Biochemist: What are the two sequences?

Structural biologist: The target is a Rap1a immunity protein domain-containing protein from Pseudomonas, possibly just one domain of it: MNAWIGAVALAGTLASGSATAAPVATGNELLQWCKKVLSDNEAESTSYTAGYCTAVVVTVGDLVKSINHDLGPKLQICVPSGVSNGQMVRVLVKYLEANPEKLHINATALTIFATQQAFPCKG

The starting binder is a nanobody: QVQLQESGGGLVEAGGSLRLSCLGSGLISRLVVLGWFRQAPGKEREFVASIITVADVINYADSVKGRFTISRDNAKNTVYLQMSSLKPEDTAVYYCAGKEPGKPRVWGQGTQVTVSS

Folding the sequences together gives this model.
């Protein structure tokens, strides 16, 4: 295989790591990505895979806001103003570490579960 | 815009079962959330069940948990609500609902479920 084809295959592999076409990532990958966000090692906290964690957190936050009224009253999510993405990552890591038996579940679902547990609406 | 049409309602005795269907006129796979609501006479419409489709996260109202099951079949373009152990309190018009990104929420016309004692 020539180097040009090998480079395309590697880029395709990195693009496939952007499971944006289908949510193939599980809690196993999500936990690894999100721990990089929290790392004191600057190379880890600024890595592409740390960026994947942040993207999941932001995207799920936007999804929840758009569908919140389609959830049951007791299942609705009320994230307070002032909760940063960094705080949400800490919430998510805590949830994932506390629930190793769930790590096979898709990353989007686990992020929703973590958010529901941390920030239920009163009512 | 996706349109929704419920069917399968009717009269059933307490303790019985009934399956509601909700057929989409456009692909229900485009809807980020699918759900069922109900409205009893003289009451406000209340949440019954939902699926957050991108993550397959399912939620139920406490009053139906363990008795009702929401599901979907994308190949048949249909959302289901399997109802079992029905009670007179379950008597209502049942509505299917969904939301497509960037578009208003859509409602079906409703199907009547009547549970006799």
């Amino acid at each position: 295989m020539n180097a040009w084809i090998g480079a395309v295959a590697l880029a395709g592999t990195l693009a496939s790591g952007s499971a944006t076409a289908a949510p193939v990532a599980t809690g196993n990958e999500l936990l690894q990505w999100c721990k990089k966000v929290l790392s004191d090692n600057e190379a880890e906290s600024t890595s592409y895979t740390a960026g994947y964690c942040t993207a999941v957190v932001v995207t799920v936050g936007d999804l929840v806001k758009s569908i919140n009224h389609d959830l049951g009253p007791k299942l609705q999510i009320c994230v307070p103003s002032g909760v940063s993405n960094g705080q949400m990552v800490r919430v998510l890591v805590k949830y994932l570490e506390a629930n190793p038996e769930k790590l096979h579940i898709n990353a989007t679902a686990l992020t929703i579960f973590a958010t529901q547990q941390a920030f239920p609406c009163k009512g | 815009q996706v349109q929704l049409q419920e069917s399968g309602g009717g009269l059933v005795e307490a303790g019985g079962s009934l399956r509601l269907s909700c057929l989409g006129s456009g692909l229900i796979s485009r809807l980020v959330v699918l759900g069922w609501f109900r409205q009893a006479p003289g009451k406000e419409r209340e949440f019954v069940a939902s699926i957050i489709t991108v993550a397959d996260v399912i939620n139920y109202a406490d009053s139906v948990k363990g008795r009702f099951t929401i599901s979907r079949d994308n190949a048949k373009n249909t959302v289901y609500l399997q109802m079992s152990s029905l009670k007179p309190e379950d008597t209502a018009v049942y509505y299917c609902a969904g939301k497509e990104p960037g578009k208003p929420r859509v409602w079906g016309q409703g199907t009547q479920v009547t549970v006799s004692s």

Both are numbered sequentially, without an antibody scheme. All structures and outcomes here are computed, so a prediction settles each comparison rather than an assay.

Biochemist: Where is the site?

Structural biologist: It spans two helical stretches of the target, one bearing Leu63, Ser66, Ile67, Asp70 and Leu71, the other Thr108, Ala109, Ile112, Phe113 and Gln116. Loops add Gly72 through Leu75, and Asn106. Each round is compared with the reference, the best design so far, initially the starting nanobody.

Biochemist: What does Ile52→Lys/Val57→Ile do in CDR2?

Structural biologist: It is predicted to bind far more weakly. In the reference, Ile52 lies against target Ile67, Leu71 and Ile112, and Val57 against Ala109 and Phe113. The variant has no reliable placement. Burying lysine's charge among hydrophobic residues is a plausible cause, though neither substitution is isolated.

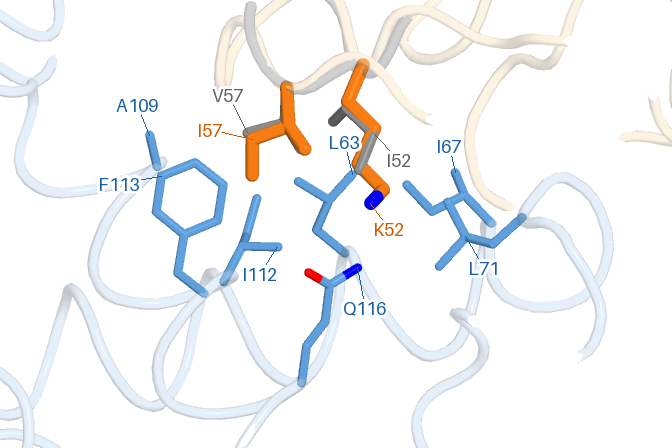
Ile52→Lys/Val57→Ile overlaid on the earlier pose near target Ile67, Leu71 and Phe113, with old side chains gray, new ones orange and target residues blue. Here and below, any dashes link polar atoms that lie close in one sampled model; the text follows the consensus of the predictions, so the two can differ.

Biochemist: And Ser50→Lys/Ile52→Met/Arg105→Phe?

Structural biologist: Computed binding drops sharply. CDR2's Ser50 grazes target Asp70 in the reference, while CDR3's Arg105 forms a salt bridge with it. Phenylalanine cannot supply that charge, and methionine reshapes the hydrophobic contact at 52, but the complex is too uncertain to show which matters.

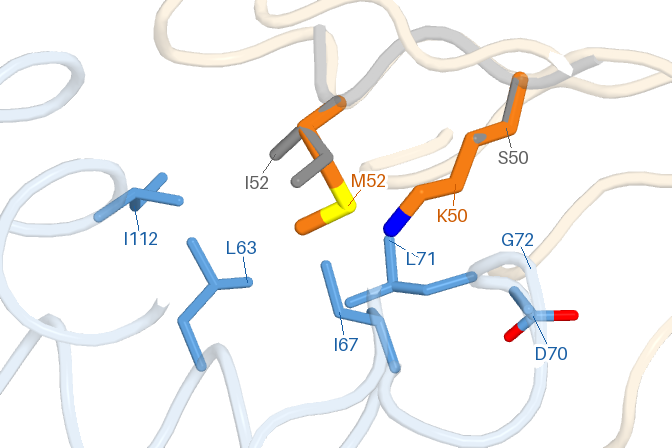
Ile52→Met and Ser50→Lys overlaid on the earlier pose near target Ile67, Asp70 and Leu71.

Biochemist: What about Ser50→Lys/Arg105→His, leaving Ile52 alone?

Structural biologist: The predicted effect is strongly negative, again without a dependable structure. Keeping Ile52 is not enough. Lysine may be too long for serine's place beside target Asp70, and the mostly neutral histidine is a poor substitute in arginine's salt bridge.

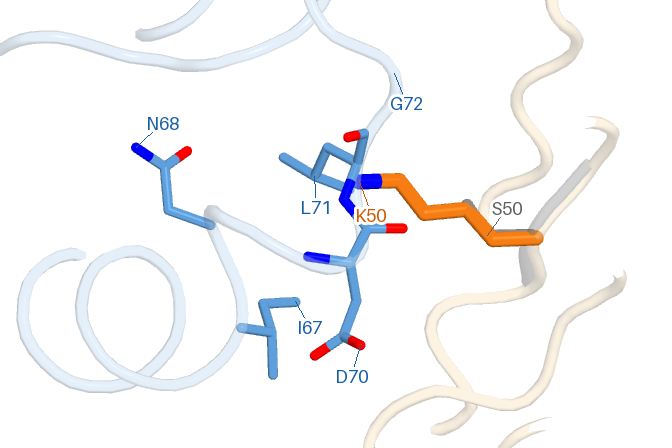
Ser50→Lys overlaid on the earlier pose near target Asp70, Leu71 and Gly72.

Biochemist: How does Ile52→Leu/Ala55→Thr/Asn59→Phe fare?

Structural biologist: Computed binding falls steeply. In the reference, Ala55 fits against target Thr108 and Ala109 and hydrogen-bonds through its backbone to Asn106, while Asn59 touches Leu75. Different branching at 52 or added bulk at 55 or 59 could disturb CDR2, but no trustworthy pose emerges to distinguish them.

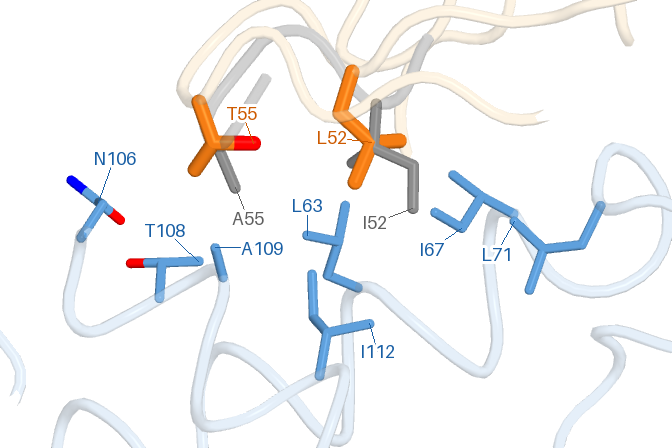
Ala55→Thr and Ile52→Leu with target Ile67, Leu71, Asn106, Thr108 and Ala109.

Biochemist: What happens with Val33→Ala/Pro101→Leu, in CDR1 and CDR3?

Structural biologist: It is predicted to bind more tightly and becomes the reference. Ala33 keeps valine's contacts with target Ile67 and Asp70, and Leu101 brushes Leu63 and Ser66, where proline had no steady contact. Ser50 gains a hydrogen bond to Asp70's backbone, and both Ser50 and Ile52 now pack against that residue. Ile52 loses target Ile112, and Arg105 its packing on Asp70. The smaller alanine may let Asp70 settle closer, though either substitution could be responsible.

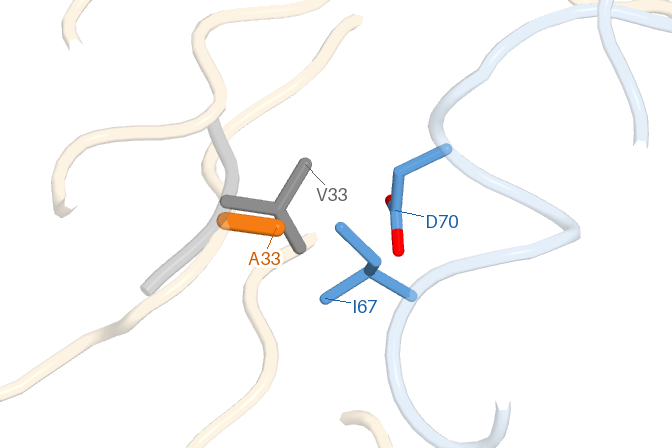
Val33→Ala with target Ile67 and Asp70.

Biochemist: And Val57→Ile alone?

Structural biologist: Computed binding goes up, so Ile57 is carried forward. It retains target Ala109 and Phe113 and adds Ile112, suggesting that the extra carbon fills hydrophobic space. That points to Lys52 as the problem in the first round.

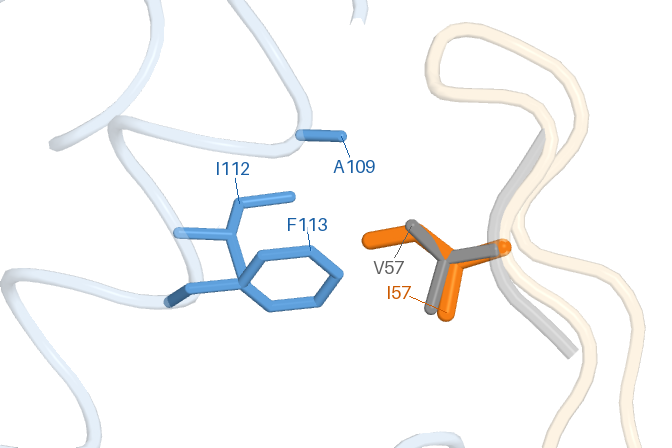
Val57→Ile with target Ala109, Ile112 and Phe113.

Biochemist: What does Ala55→Gly do?

Structural biologist: It is predicted to bind much more weakly. The backbone hydrogen bond to target Asn106 disappears, and glycine only skims Asn106 and Ala109, although binder Val54 picks up Thr108. Alanine's methyl probably both provides packing and steadies the loop.

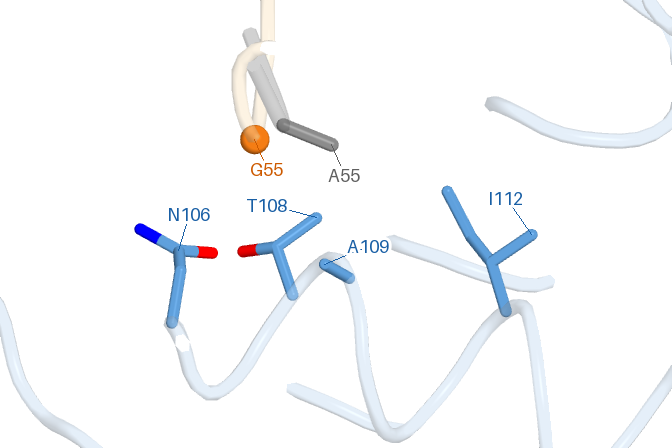
Ala55→Gly with target Asn106, Thr108, Ala109 and Ile112.

Biochemist: And Leu34→Val in CDR1?

Structural biologist: Computed binding is essentially unchanged, and the reference keeps Leu34. Neither side chain makes steady contact with the target, which fits the lack of effect.

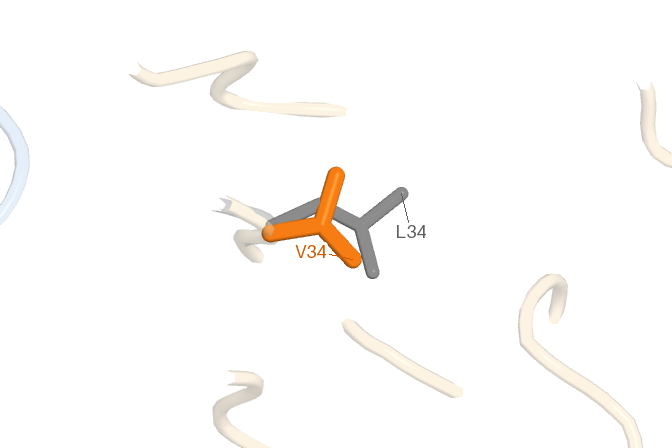
Leu34→Val, with the old binder overlaid on the new pose and no target residue near enough to draw.

Biochemist: How about Val32→Ile/Val54→Leu/Ile57→Phe?

Structural biologist: The predicted effect is large and negative. Positions 32 and 54 still touch target Leu63, Ile32 adds Ile67, and Asn59 gains Leu75. But Phe57 keeps only Phe113, losing Ala109 and Ile112, and Ala55's hydrogen bond goes. The ring may fit that helix poorly, though all three side chains grow together.

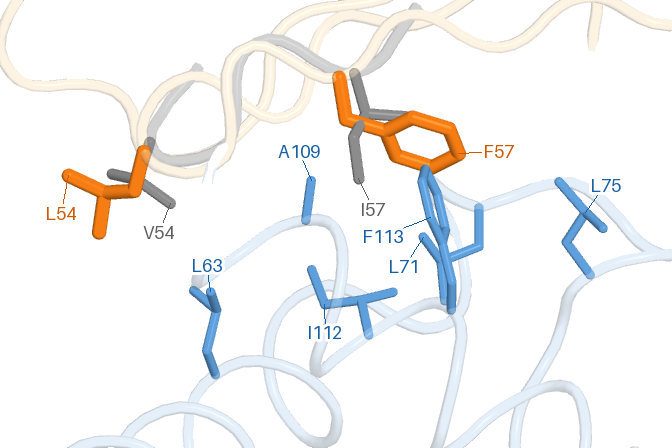
Ile57→Phe and Val54→Leu with target Leu63, Ala109, Ile112 and Phe113.

Biochemist: What about Val54→Thr/Asn59→Phe/Lys103→Arg?

Structural biologist: The predicted effect is positive, and all three enter the reference. Asn59 only grazed target Asp70, Leu71 and Leu75, whereas Phe59 rests against Leu71, Leu75 and Gln116. Thr54 loosens valine's contact with Leu63 and brushes Thr108, Ile57 loses Ala109, and CDR3's position 103 has no steady contact either way. A ring covering two leucines is the likeliest source of the gain, but it is not isolated.

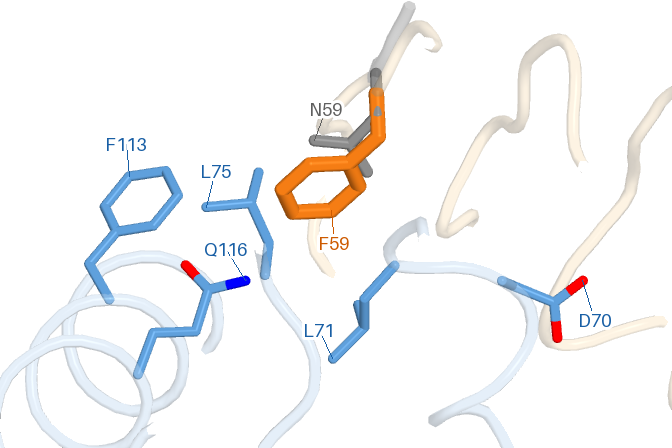
Asn59→Phe with target Asp70, Leu71, Leu75, Phe113 and Gln116.

Biochemist: What does Ala55→Gly do in this background?

Structural biologist: Computed binding again goes down sharply. Gly55 loses the hydrogen bond and packing, retaining only a faint contact with target Asn106. Thr54 and Ile57 take over Thr108 and Ala109, but Ile52 loses Asp70, Ile57 loses Ile112 and Phe59 loses Gln116. One methyl seems to help position much of CDR2.

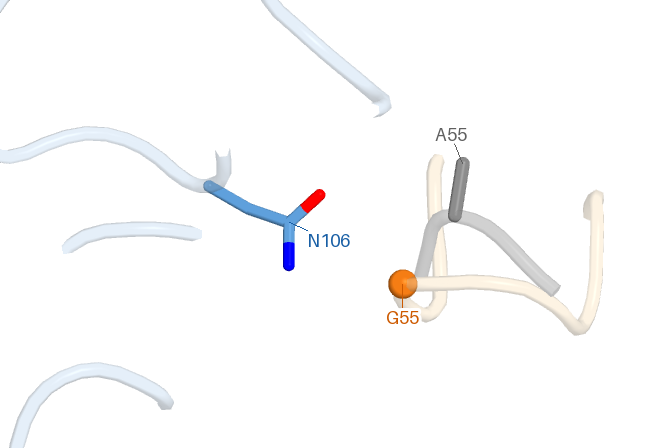
Ala55→Gly near target Asn106, with the old binder overlaid on the new pose.

Biochemist: And Ala33→Val/Ile57→Thr?

Structural biologist: It is predicted to bind far more weakly. Val33 touches the same target residues as alanine, but Thr57 keeps Phe113 and loses Ile112. Ile52's contact with Asp70 and Ala55's hydrogen bond also vanish. Threonine is probably too short and polar here, and restoring valine may undo the earlier fit around Asp70.

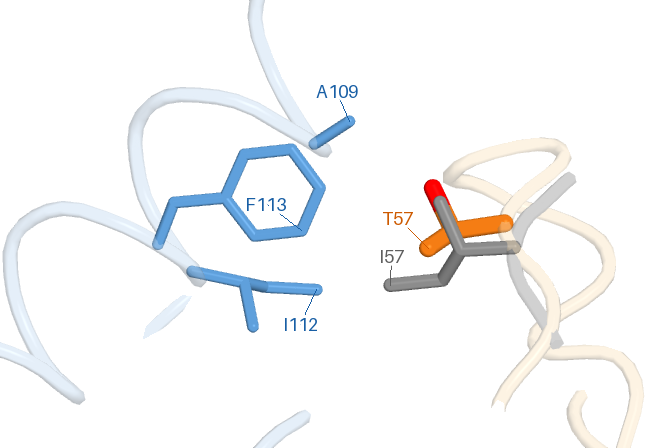
Ile57→Thr with target Ala109, Ile112 and Phe113.

Biochemist: How does Ala55→Val compare?

Structural biologist: The predicted effect is strongly negative. Valine keeps target Thr108 but loses Ala109 and the bond to Asn106. Ile57 trades Ile112 for Ala109, and Phe59 loses Gln116. With both glycine and valine disfavored, the space appears sized for a methyl.

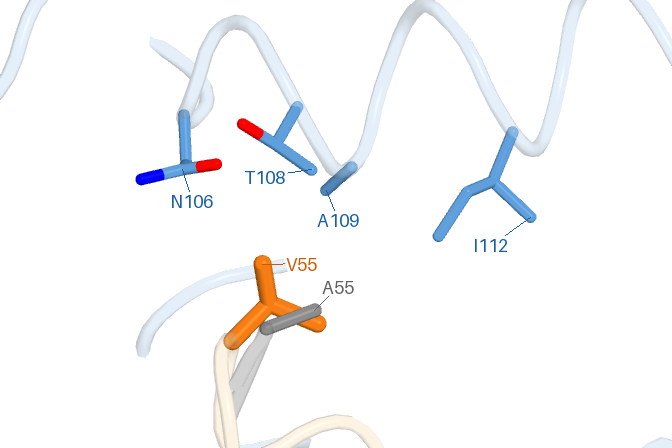
Ala55→Val near target Asn106, Thr108 and Ala109, with the old binder overlaid on the new pose.

Biochemist: What about Thr54→Pro/Leu101→Phe?

Structural biologist: Computed binding falls a long way. Phe101 presses on target Ser66, which leucine only brushed, while Pro54 loses threonine's light contacts. Ile52 shifts from Asp70 and Leu71 to Leu63, and Ala55's hydrogen bond breaks, although framework Phe47 gains Leu71 and Ile57 gains Thr108. Proline may distort CDR2, or the new ring may displace the binder.

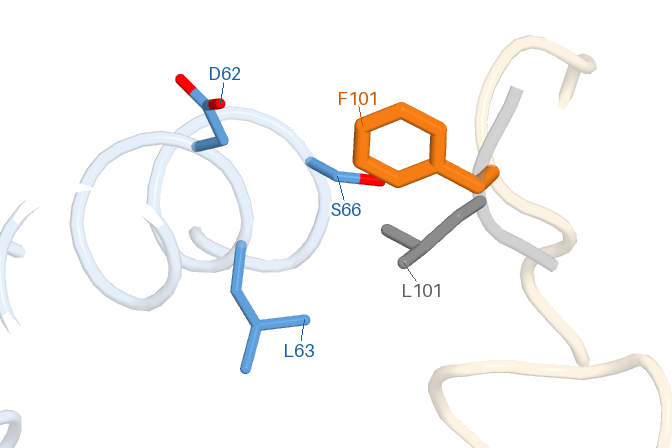
Leu101→Phe with target Asp62, Leu63 and Ser66.

Biochemist: And Ala55→Leu/Phe59→Gly?

Structural biologist: It is predicted to bind much more weakly. Like valine, Leu55 keeps only target Thr108, and Gly59 scarcely reaches the leucines that the ring covered. Val32 also loses Leu63, while Phe47 and Ser50 stop packing against Asp70. Crowding one spot and emptying another could both contribute.

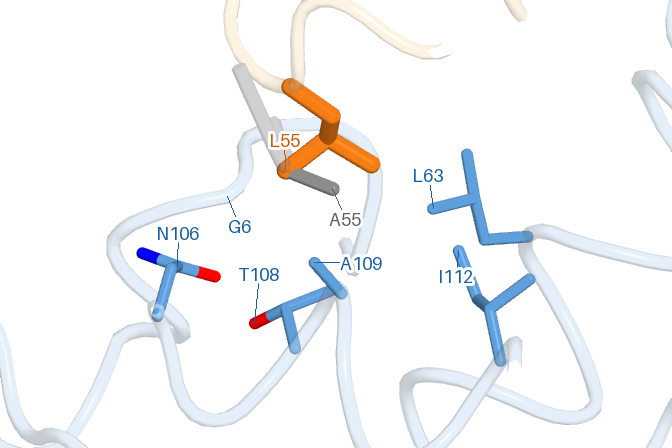
Ala55→Leu with target Leu63, Asn106, Thr108 and Ala109.

Biochemist: What does Val32→Ile/Ser50→Asp/Leu101→Ser give?

Structural biologist: A large drop in computed binding, with no credible arrangement of the complex. In the reference, Val32 and, lightly, Leu101 meet target Leu63, and Ser50 hydrogen-bonds to Asp70's backbone. Aspartate would ordinarily lack that donor and put a negative charge beside another, a plausible cause that the triple substitution cannot prove.

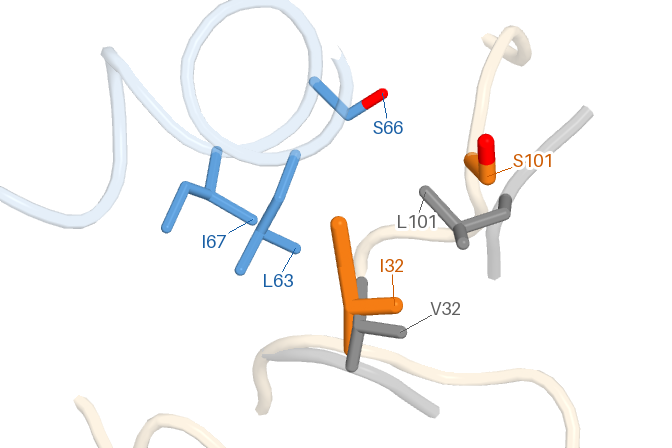
Val32→Ile and Leu101→Ser overlaid on the earlier pose near target Leu63, Ser66 and Ile67.

Biochemist: How about Ile57→Leu/Phe59→Tyr?

Structural biologist: It is predicted to bind more tightly and becomes the reference. Leu57 holds target Ile112 and Phe113 and recovers Ala109. Tyr59 still covers Leu71 and Leu75, and now hydrogen-bonds to Gln116 where phenylalanine simply packed. A hydroxyl suits that polar edge of a hydrophobic patch, though either substitution may supply the gain.

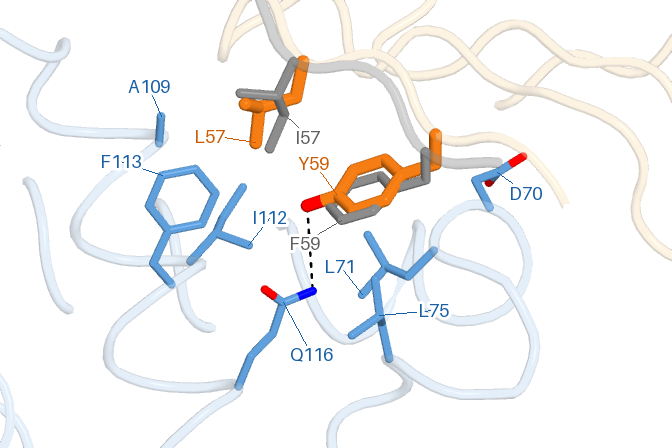
Phe59→Tyr and Ile57→Leu with target Leu71, Leu75, Ala109, Ile112, Phe113 and Gln116.

Biochemist: And Val32→Leu/Leu57→Tyr?

Structural biologist: The predicted effect is negative and large. Leu32 adds target Ile67 to Leu63, and Tyr59 gains packing on Gln116, but Tyr57 retains only Phe113. Ala55's hydrogen bond goes, along with Leu101's contact with Leu63 and Arg105's bond to the backbone of Ser66. The ring at 57 again seems a poor fit, though both aromatic variants also enlarge position 32.

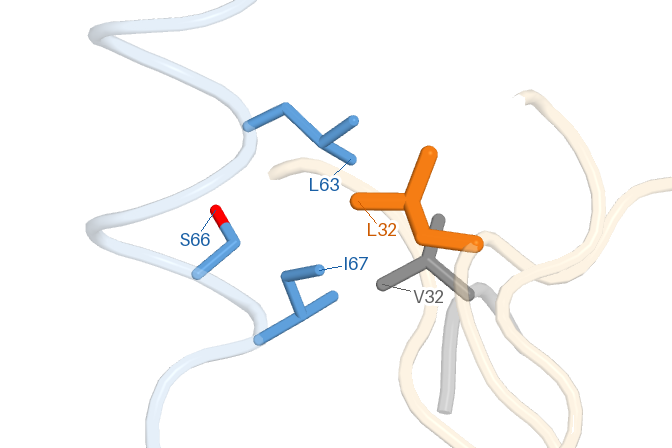
Val32→Leu with target Leu63, Ser66 and Ile67.

Biochemist: What happens with Leu57→Gly/Arg105→Ser?

Structural biologist: Computed binding goes down steeply, and the binder's placement becomes uncertain. Glycine has no side chain to meet target Ala109, Ile112 and Phe113, while serine lacks the charge and reach that linked Arg105 to Asp70 and Ser66. Either loss might suffice.

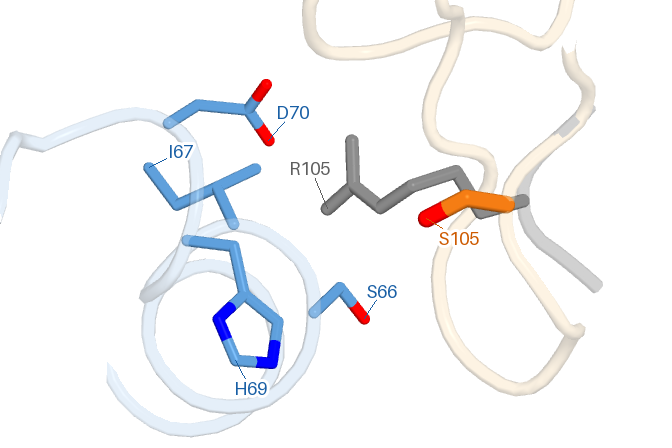
Arg105→Ser overlaid on the earlier pose near target Ser66, Ile67, His69 and Asp70.

Biochemist: Which design comes out best overall?

Structural biologist: The one from round seventeen, carrying Val33→Ala/Val54→Thr/Val57→Leu/Asn59→Tyr/Pro101→Leu/Lys103→Arg. It has a confidently modelled interface and is predicted to bind far more tightly than the start: QVQLQESGGGLVEAGGSLRLSCLGSGLISRLVALGWFRQAPGKEREFVASIITTADLIYYADSVKGRFTISRDNAKNTVYLQMSSLKPEDTAVYYCAGKELGRPRVWGQGTQVTVSS

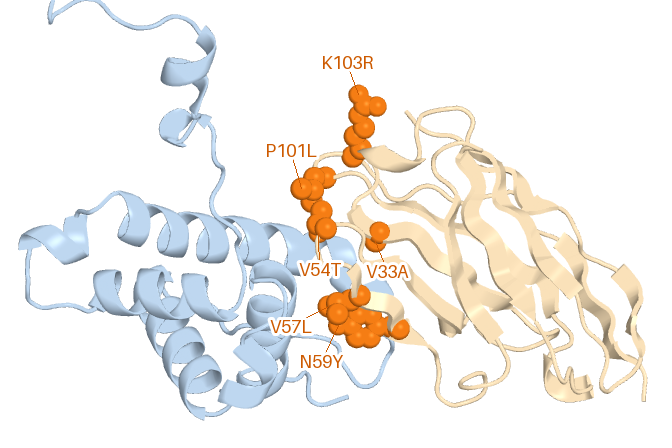
The whole final complex, with the target pale blue, the binder pale orange and side chains that differ from the start as orange spheres.

Biochemist: So what does this target want from a binder?

Structural biologist: The predictions favor a closely fitted CDR2. The clearest evidence is for alanine at 55, with its backbone bonded to target Asn106, and a medium aliphatic side chain at 57, leucine or isoleucine, against Ala109, Ile112 and Phe113. Combined substitutions also support an aromatic at 59 covering Leu71 and Leu75, with tyrosine adding a bond to Gln116, and Ile52 against Ile67 and Leu71.

Around target Asp70, the favored design has a small Ala33, a hydrogen-bonding Ser50 and a positively charged Arg105. Its Val32 and Leu101 cover target Leu63. Framework Phe47 against the target's Gly72 and Pro73, binder Asp62's salt bridge to target Lys74, and binder Lys99 against Ser66 complete the interface, although none is varied.

The predictions argue most directly against shrinking or enlarging Ala55. With less certainty, because other substitutions accompany them, they disfavor rings, threonine or glycine at 57, charges at 50 or 52, bulkier residues at 32, and replacing Arg105.